# Antibody Fv variants against an HNH domain-containing protein

The target was an HNH domain-containing protein from Gammaproteobacteria.

Target sequence: MTDDLRPPPEPEACELCGRSGPSLTKHHLIPKTRHNKPSIRKRFSRAERLTRILWVCRPCHDHIHRCFSEATLAARLNHREALLAEPEIQEFIQWIRQRPTGFKPKSPIRKRR

Starting Fv, numbered sequentially along each chain: VH: QVQLQESGPGLVKPSETLSLTCTVSGFPVGGSVWHWVRQAPGKGLEWLGVIFPGGRTFYNTPFTSRLTISVDTSKNQFSLKLSSVTAADTAVYYCARSTTTSILHWGQGTLVTVSS VL: EIVLTQSPDFQSVTPKEKVTITCRASQSILTFLHWYQQKPDQSPKLLIKHAKTLESGIPSRFSGSGSGTDFTLTINSLEAEDAATYYCQQMLTILTTFGQGTKLEIK

Co-folded model of the target and the binder:
Amino acid sequence: MTDDLRPPPEPEACELCGRSGPSLTKHHLIPKTRHNKPSIRKRFSRAERLTRILWVCRPCHDHIHRCFSEATLAARLNHREALLAEPEIQEFIQWIRQRPTGFKPKSPIRKRR
Amino acid sequence: QVQLQESGPGLVKPSETLSLTCTVSGFPVGGSVWHWVRQAPGKGLEWLGVIFPGGRTFYNTPFTSRLTISVDTSKNQFSLKLSSVTAADTAVYYCARSTTTSILHWGQGTLVTVSS
Amino acid sequence: EIVLTQSPDFQSVTPKEKVTITCRASQSILTFLHWYQQKPDQSPKLLIKHAKTLESGIPSRFSGSGSGTDFTLTINSLEAEDAATYYCQQMLTILTTFGQGTKLEIK
């Protein structure tokens, strides 16, 4: 039996762009720096705050943080589906899928806070 | 504990608009991802659409011209409107909440019959 | 559109048997496949998320496996209360879809 407090195991592909091959990192859908905010504690249990992760390749992970502040991530982009619905994410995913696994994109100018 | 309850008329005439409301308790409606799913009698589950924090909506392709999903944060509710209904729209309608993994919380469902 | 096809549509089963239900996706959905149980006149209930992770409170006789296009739900020792309709669902895309369902009845 898996414990509810355990995060999902590492998958075979990036959970944002879908590419297999690149190594994956953990994106905390509720960034750790936001866990103690009263509004976050009201909405999410400690177990949820600690286990809400998304396994993503480094380019996807970096892009999320270039586009959105940690406050925005915690407040309204704390689901994979919500991230996918954002135009900046959709555009990046479509673009990165056409690049080699080891490609390291340049850091674009951040467009949201 | 999150609870969802559908409400609205059980009978709707053909060509009119089906209107349902989901009342949410235990969680702020503006902070989550909300779905509508229906099930015709004796048939399978059919996903209708979703609304995200910030108000962006996505609808299943057959419903894009007829379906509207909206949120009322002051009442902690979200709603479905389906226009120009026919007998094929007779179904049990469920409101639901998704988490990062899947749809976890479901309402009890409400039967809507489209009949003249 | 990603189509999910379940097999079988219907199965008459005996308690204590091992039961296997399959779900095939028309294209790869990685592991973004979930399983639901629906008993008569009830709302669907999440059983398994991400192809193989048991939801809290679900008995260990249920298990899931697969990735890509071919997925399996297994009930290792069927109990009478497991008579229900089972649905797979893909959530790789925002436009999520359900399989057509598999009904299990007790012999």

All structures and outcomes here are a model's predictions and have not been tested experimentally.

## Trial 1: VH G31→S/R56→K

My read on VH G31→S/R56→K was a loss in predicted affinity. VH R56 had hydrogen-bonded to the target's A85 backbone and rested against A85 and P87, while VH G31 only grazed target R43. The variant could not be placed reliably, and neither swap could be singled out. The starting design remained the reference.

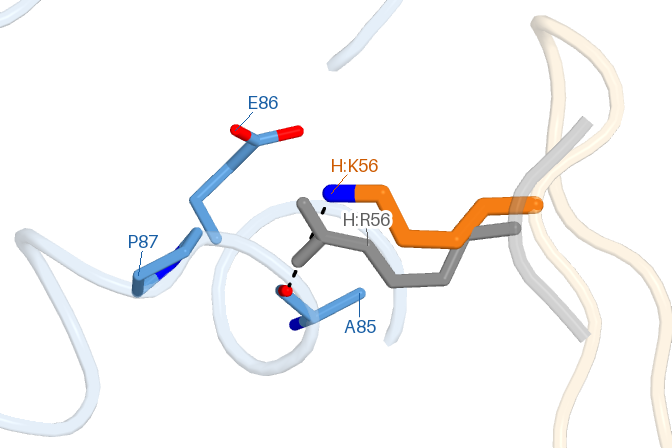
VH R56→K near target A85, E86 and P87, with the old side chain gray, the new one orange and target residues blue. These views use one predicted model apiece and draw its polar contacts as dashes; some don't hold up in repeat predictions, and the text doesn't count them.

## Trial 2: VL T31→F

With VL T31→F applied, predicted binding went up sharply. Threonine had made no lasting contact, whereas phenylalanine lay against target P11, A13, C14, E15 and G18. A broad ring probably suited this loop's small side chains and accessible backbone. The pose also shifted: VH S32 and H35 gained hydrogen bonds to target H79 and E81, respectively, and VL L92 lost its backbone bond to target R80. This became the reference.

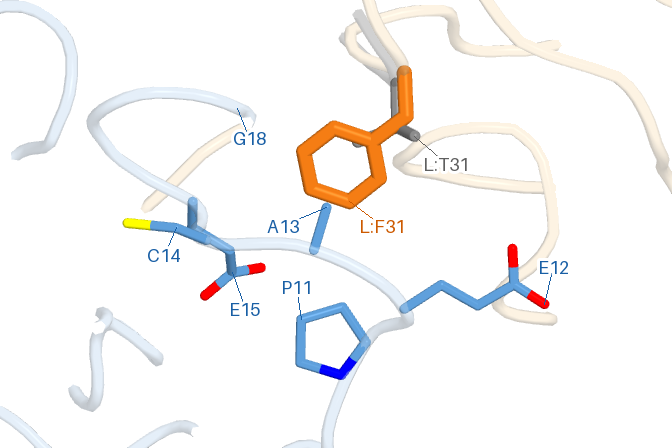
VL T31→F beside target P11 through E15 and G18, with the old binder overlaid on the new pose.

## Trial 3: VL F31→T/I94→P

According to the model, VL F31→T/I94→P greatly diminished binding. VL position 31 let go of the loop, and VL P94 kept target L84 but lost A85. VH hydrogen bonds to target H79 and E81 also disappeared. Given trial 2, removing the ring was the likelier cause, though the swaps were not separated here.

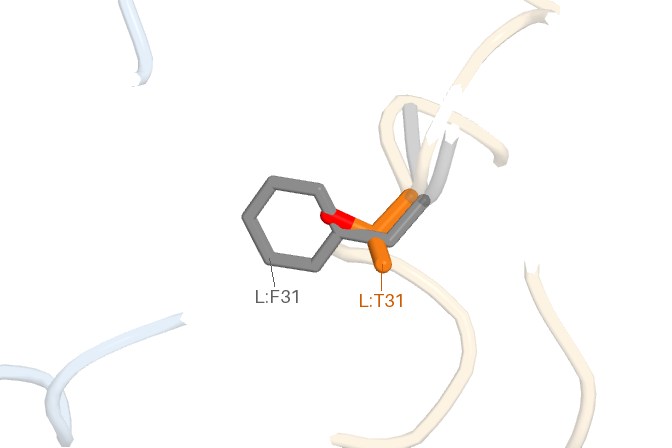
VL F31→T, with the old binder overlaid on the new pose and no target residue near enough to draw.

## Trial 4: VL F32→S

It seemed that VL F32→S left predicted affinity far lower. The phenylalanine had touched target E15, C17, G18 and R80, bridging the loop and a helix. Serine was presumably too small to fill that space, although the model found no dependable pose to inspect.

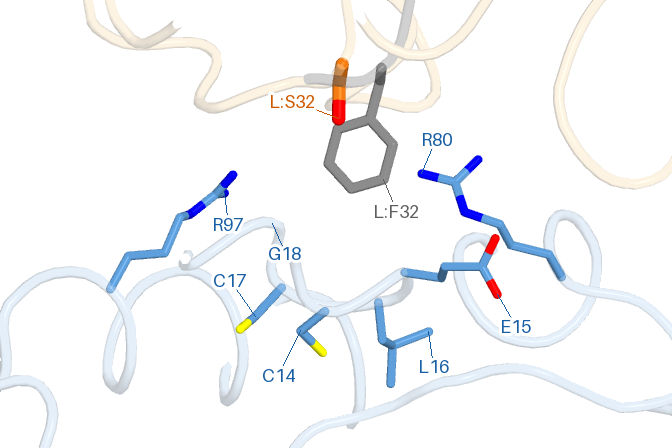
VL F32→S among target C14 through G18, R80 and R97.

## Trial 5: VH S98→K/VL H50→N

As for VH S98→K/VL H50→N, computed binding suffered badly. VH S98 had hydrogen-bonded to target E81, and VL H50 to target E15. Lysine may have been too long despite its complementary charge, or asparagine a poor substitute for histidine. Without a trustworthy pose, I could not tell which.

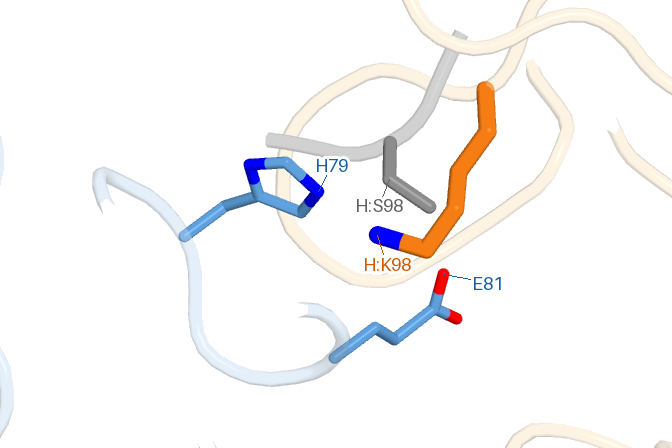
VH S98→K beside target H79 and E81.

## Trial 6: VL L30→Y/L92→D

I read VL L30→Y/L92→D as a gain in predicted affinity. VL Y30 kept leucine's contact with target G18 and also reached target R97. VL L92 had only brushed target R80, L84 and R97, while aspartate formed a salt bridge with R97. Aromatic rings and carboxylates both suit arginine, so either swap could have helped. Both entered the reference.

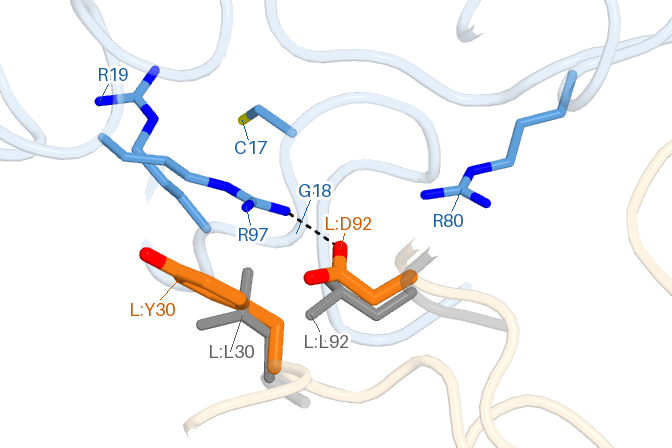
VL L30→Y/L92→D near target C17, G18, R19, R80 and R97.

## Trial 7: VH P28→S

When VH P28→S was applied, predicted binding stayed about flat. Both residues leaned on target R43, suggesting that this contact did not need proline's ring. Neighboring VH F27 lost touch with target F44, and the reference stood.

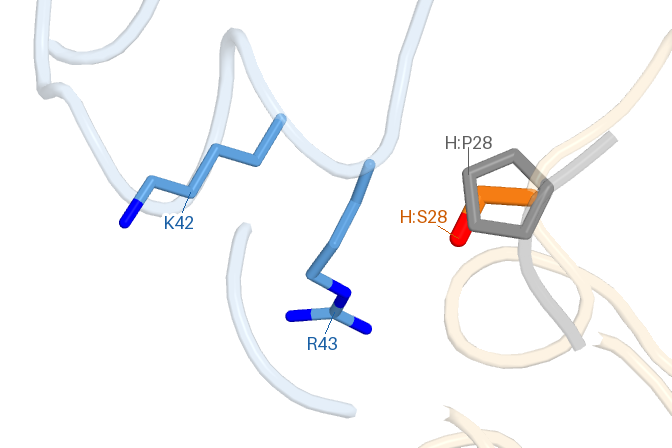
VH P28→S next to target K42 and R43.

## Trial 8: VH T101→Y

From what the model said, VH T101→Y likely had little effect on binding. Threonine had sat against target R80, while tyrosine met target E15 instead, and VH T100 lost target R52. It looked like an even trade.

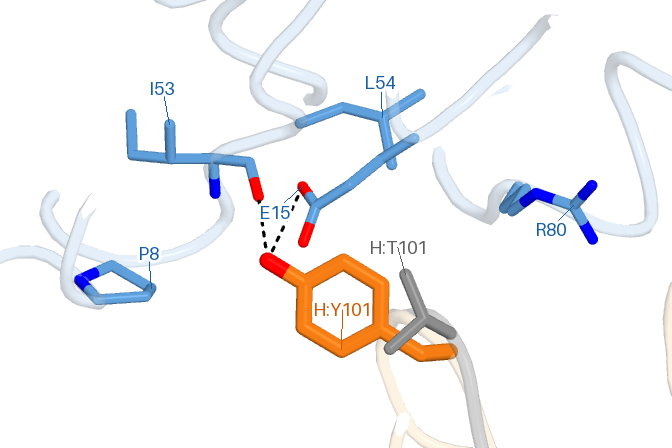
VH T101→Y with target P8, E15, I53, L54 and R80.

## Trial 9: VH G30→Q

VH G30→Q appeared to leave modelled affinity about where it was. Glycine's backbone had hydrogen-bonded to target R43, which glutamine merely skimmed. That bond probably contributed little.

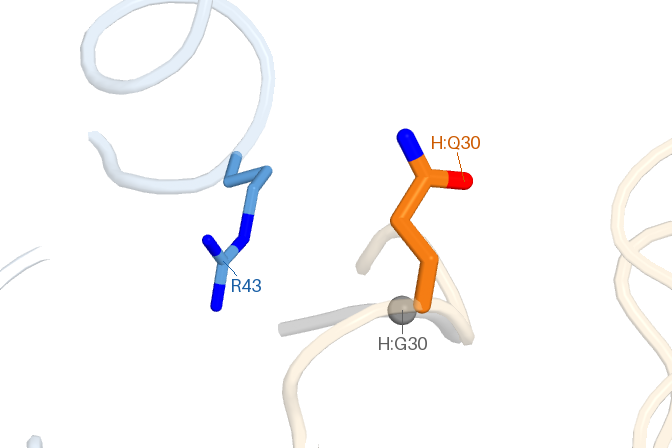
VH G30→Q beside target R43.

## Trial 10: VH S98→G

In the case of VH S98→G, predicted binding was essentially unaffected. Target E81 lost its hydrogen bonds from VH S98 and H35, and VH T100 lost contacts with target R52 and R80. VH G31 gained a backbone bond to target R52, but the contacts did not fully explain the tolerance.

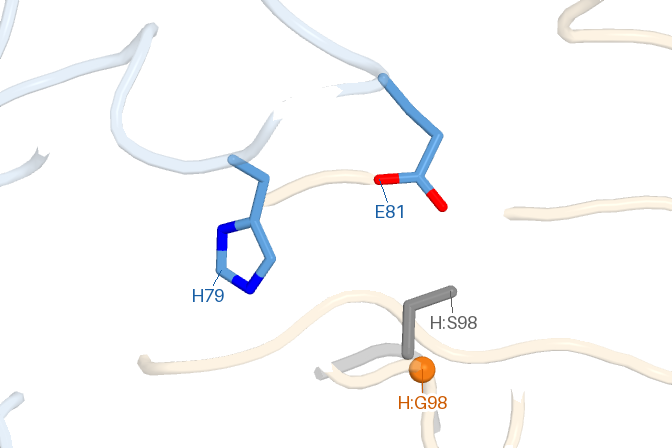
VH S98→G near target H79 and E81.

## Trial 11: VH G31→W/T99→H

My take on VH G31→W/T99→H was no real difference in predicted affinity. Both original residues had made only glancing contacts. Tryptophan settled against target I40, R43, F44 and A75, and histidine hydrogen-bonded to target R52. Losses elsewhere, including the salt bridge from VH R56 to target E86, may have cancelled those gains.

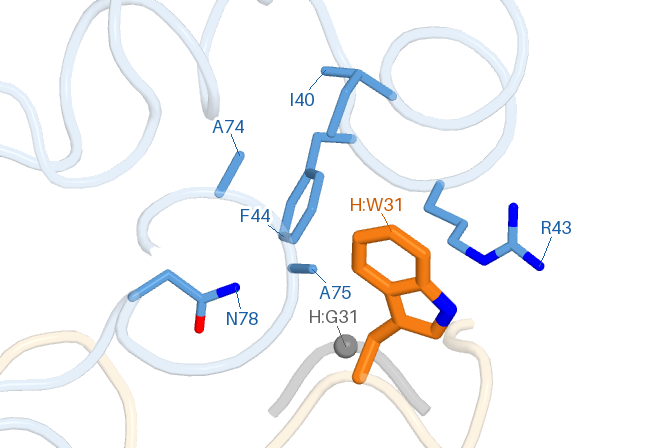
VH G31→W among target I40, R43, F44, A74, A75 and N78.

## Trial 12: VH S32→Y

With VH S32→Y in place, computed binding held roughly level. Serine's hydrogen bond to target H79 gave way to one with the target's R43 backbone, and the ring met F44 and H79. VH F27 lost target F44, so one aromatic may simply have replaced another.

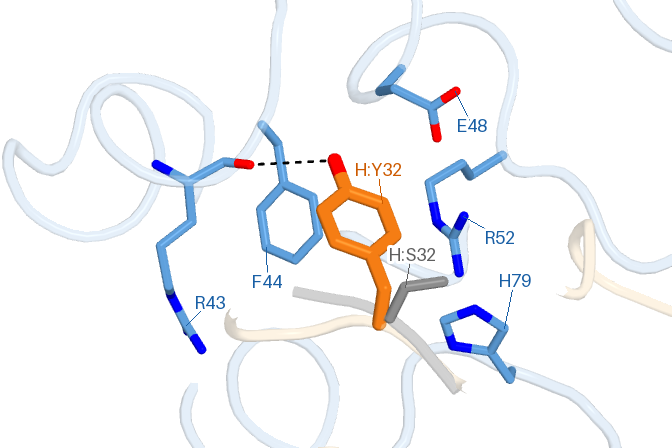
VH S32→Y with target R43, F44, E48, R52 and H79.

## Trial 13: VH F58→V

The model suggested that VH F58→V hardly affected binding. Phenylalanine had rested on target A85, while the shorter valine found no stable partner. That contact was apparently dispensable.

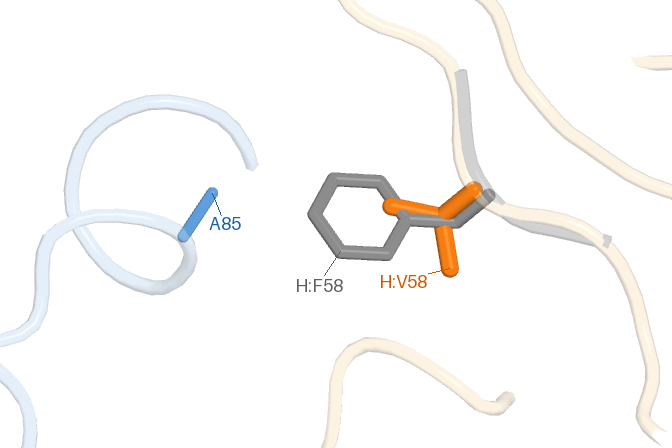
VH F58→V near target A85.

## Trial 14: VH S98→R/VL F31→Y

VH S98→R/VL F31→Y seemed to leave predicted affinity lower. Arginine replaced serine's hydrogen bond to target E81 with a salt bridge, but sat close to the positive target R80. Tyrosine bonded to the target's A13 backbone and kept the ring's loop contacts except E15. Charge repulsion, crowding or the added hydroxyl could each have been responsible.

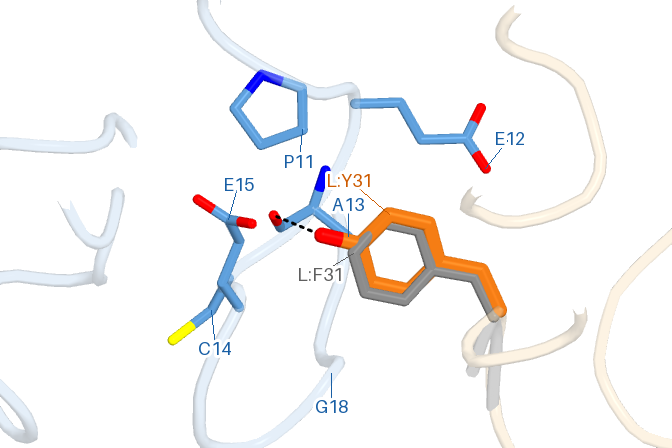
VL F31→Y beside target P11 through E15 and G18.

## Trial 15: VH P28→S/F52→L

On the matter of VH P28→S/F52→L, predicted binding improved. VH S28 still touched target R43. VH F52 had covered target E81, A82 and A85, whereas leucine touched only E81. VH V33 now also met target E81, and VH G31 gained a backbone bond to target R52, though VH T100 and T101 lost contacts with target R80.

Since VH P28→S alone had been neutral, the gain likely came from leucine or the combination, perhaps through a closer fit around target E81. Both swaps joined the reference.

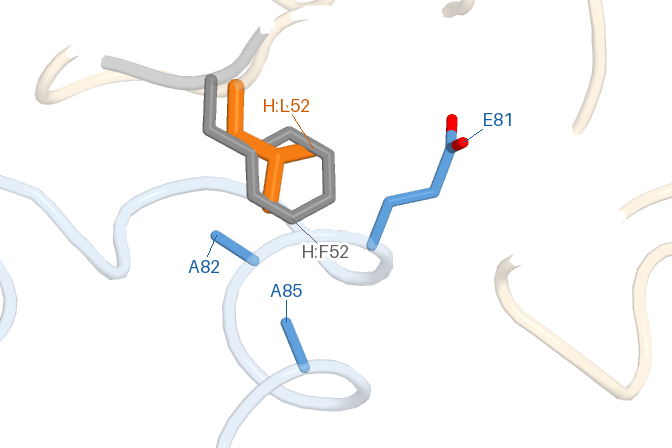
VH F52→L near target E81, A82 and A85.

## Trial 16: VL M91→Y

My reading of VL M91→Y was a loss in computed affinity. The backbone bond to target R80 survived, but methionine's contact with target E81 vanished, as did VH H35's bond to that glutamate. VL H50 gained a hydrogen bond to target E15. The rigid ring probably fitted less well than flexible methionine.

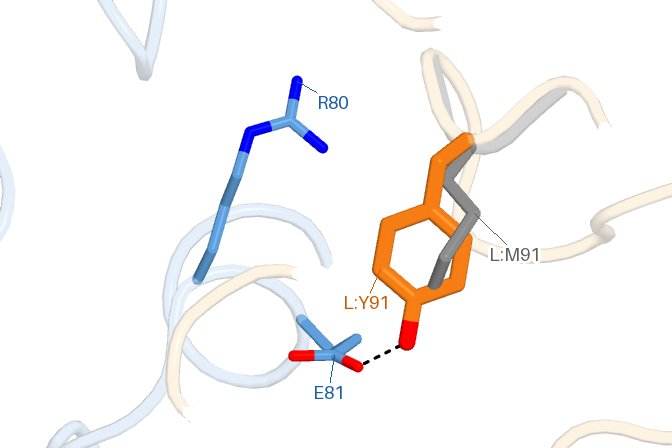
VL M91→Y beside target R80 and E81.

## Trial 17: VH S98→A/VL I94→P

Once VH S98→A/VL I94→P was applied, predicted binding stayed roughly flat. Alanine kept the backbone bond to target H79 but lacked serine's hydroxyl for target E81. Proline touched target L84, where isoleucine had touched E81. Neither original side chain seemed essential, and the reference was unchanged.

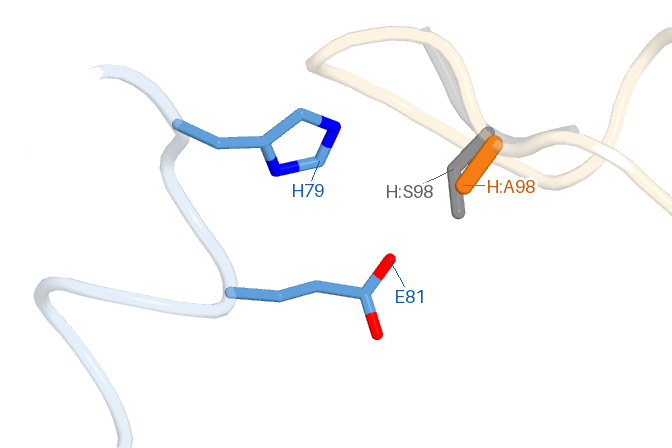
VH S98→A next to target H79 and E81.

## The best design and what the target wants

The best design came from trial 15, carrying VH P28→S/F52→L and VL L30→Y/T31→F/L92→D. It was predicted to bind far better than the start, with a confidently modelled interface.

Final Fv: VH: QVQLQESGPGLVKPSETLSLTCTVSGFSVGGSVWHWVRQAPGKGLEWLGVILPGGRTFYNTPFTSRLTISVDTSKNQFSLKLSSVTAADTAVYYCARSTTTSILHWGQGTLVTVSS VL: EIVLTQSPDFQSVTPKEKVTITCRASQSIYFFLHWYQQKPDQSPKLLIKHAKTLESGIPSRFSGSGSGTDFTLTINSLEAEDAATYYCQQMDTILTTFGQGTKLEIK

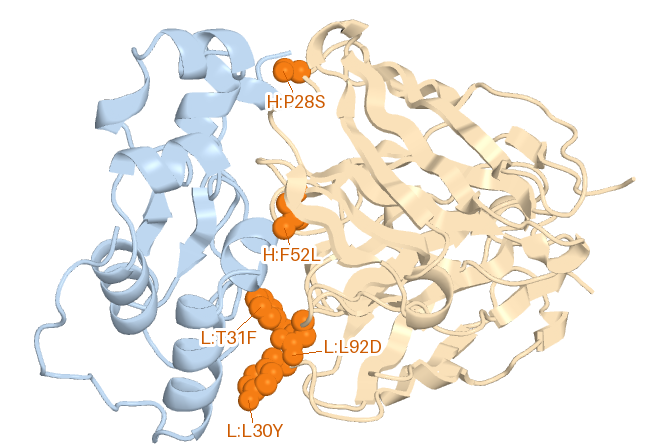
The whole final complex, with the target pale blue, the binder pale orange and side chains that differ from the start as orange spheres.

Above all, the predictions favored phenylalanines at VL 31 and 32, covering the target loop between P11 and G18. Each was backed by a single swap with a large effect. They also favored tyrosine at VL 30 paired with aspartate at VL 92 around target R97, and flexible hydrophobic side chains, VH L52 and VL M91, beside target E81.

Small residues were tolerated at VH 98, while lysine and arginine appeared only in poorer designs, each alongside another swap. Larger side chains at VH 30, 31, 32, 99 and 101 brought no predicted benefit, even when they added contacts. The clearest things to avoid, by these predictions, were small polar residues at VL 31 or 32 and tyrosine at VL 91.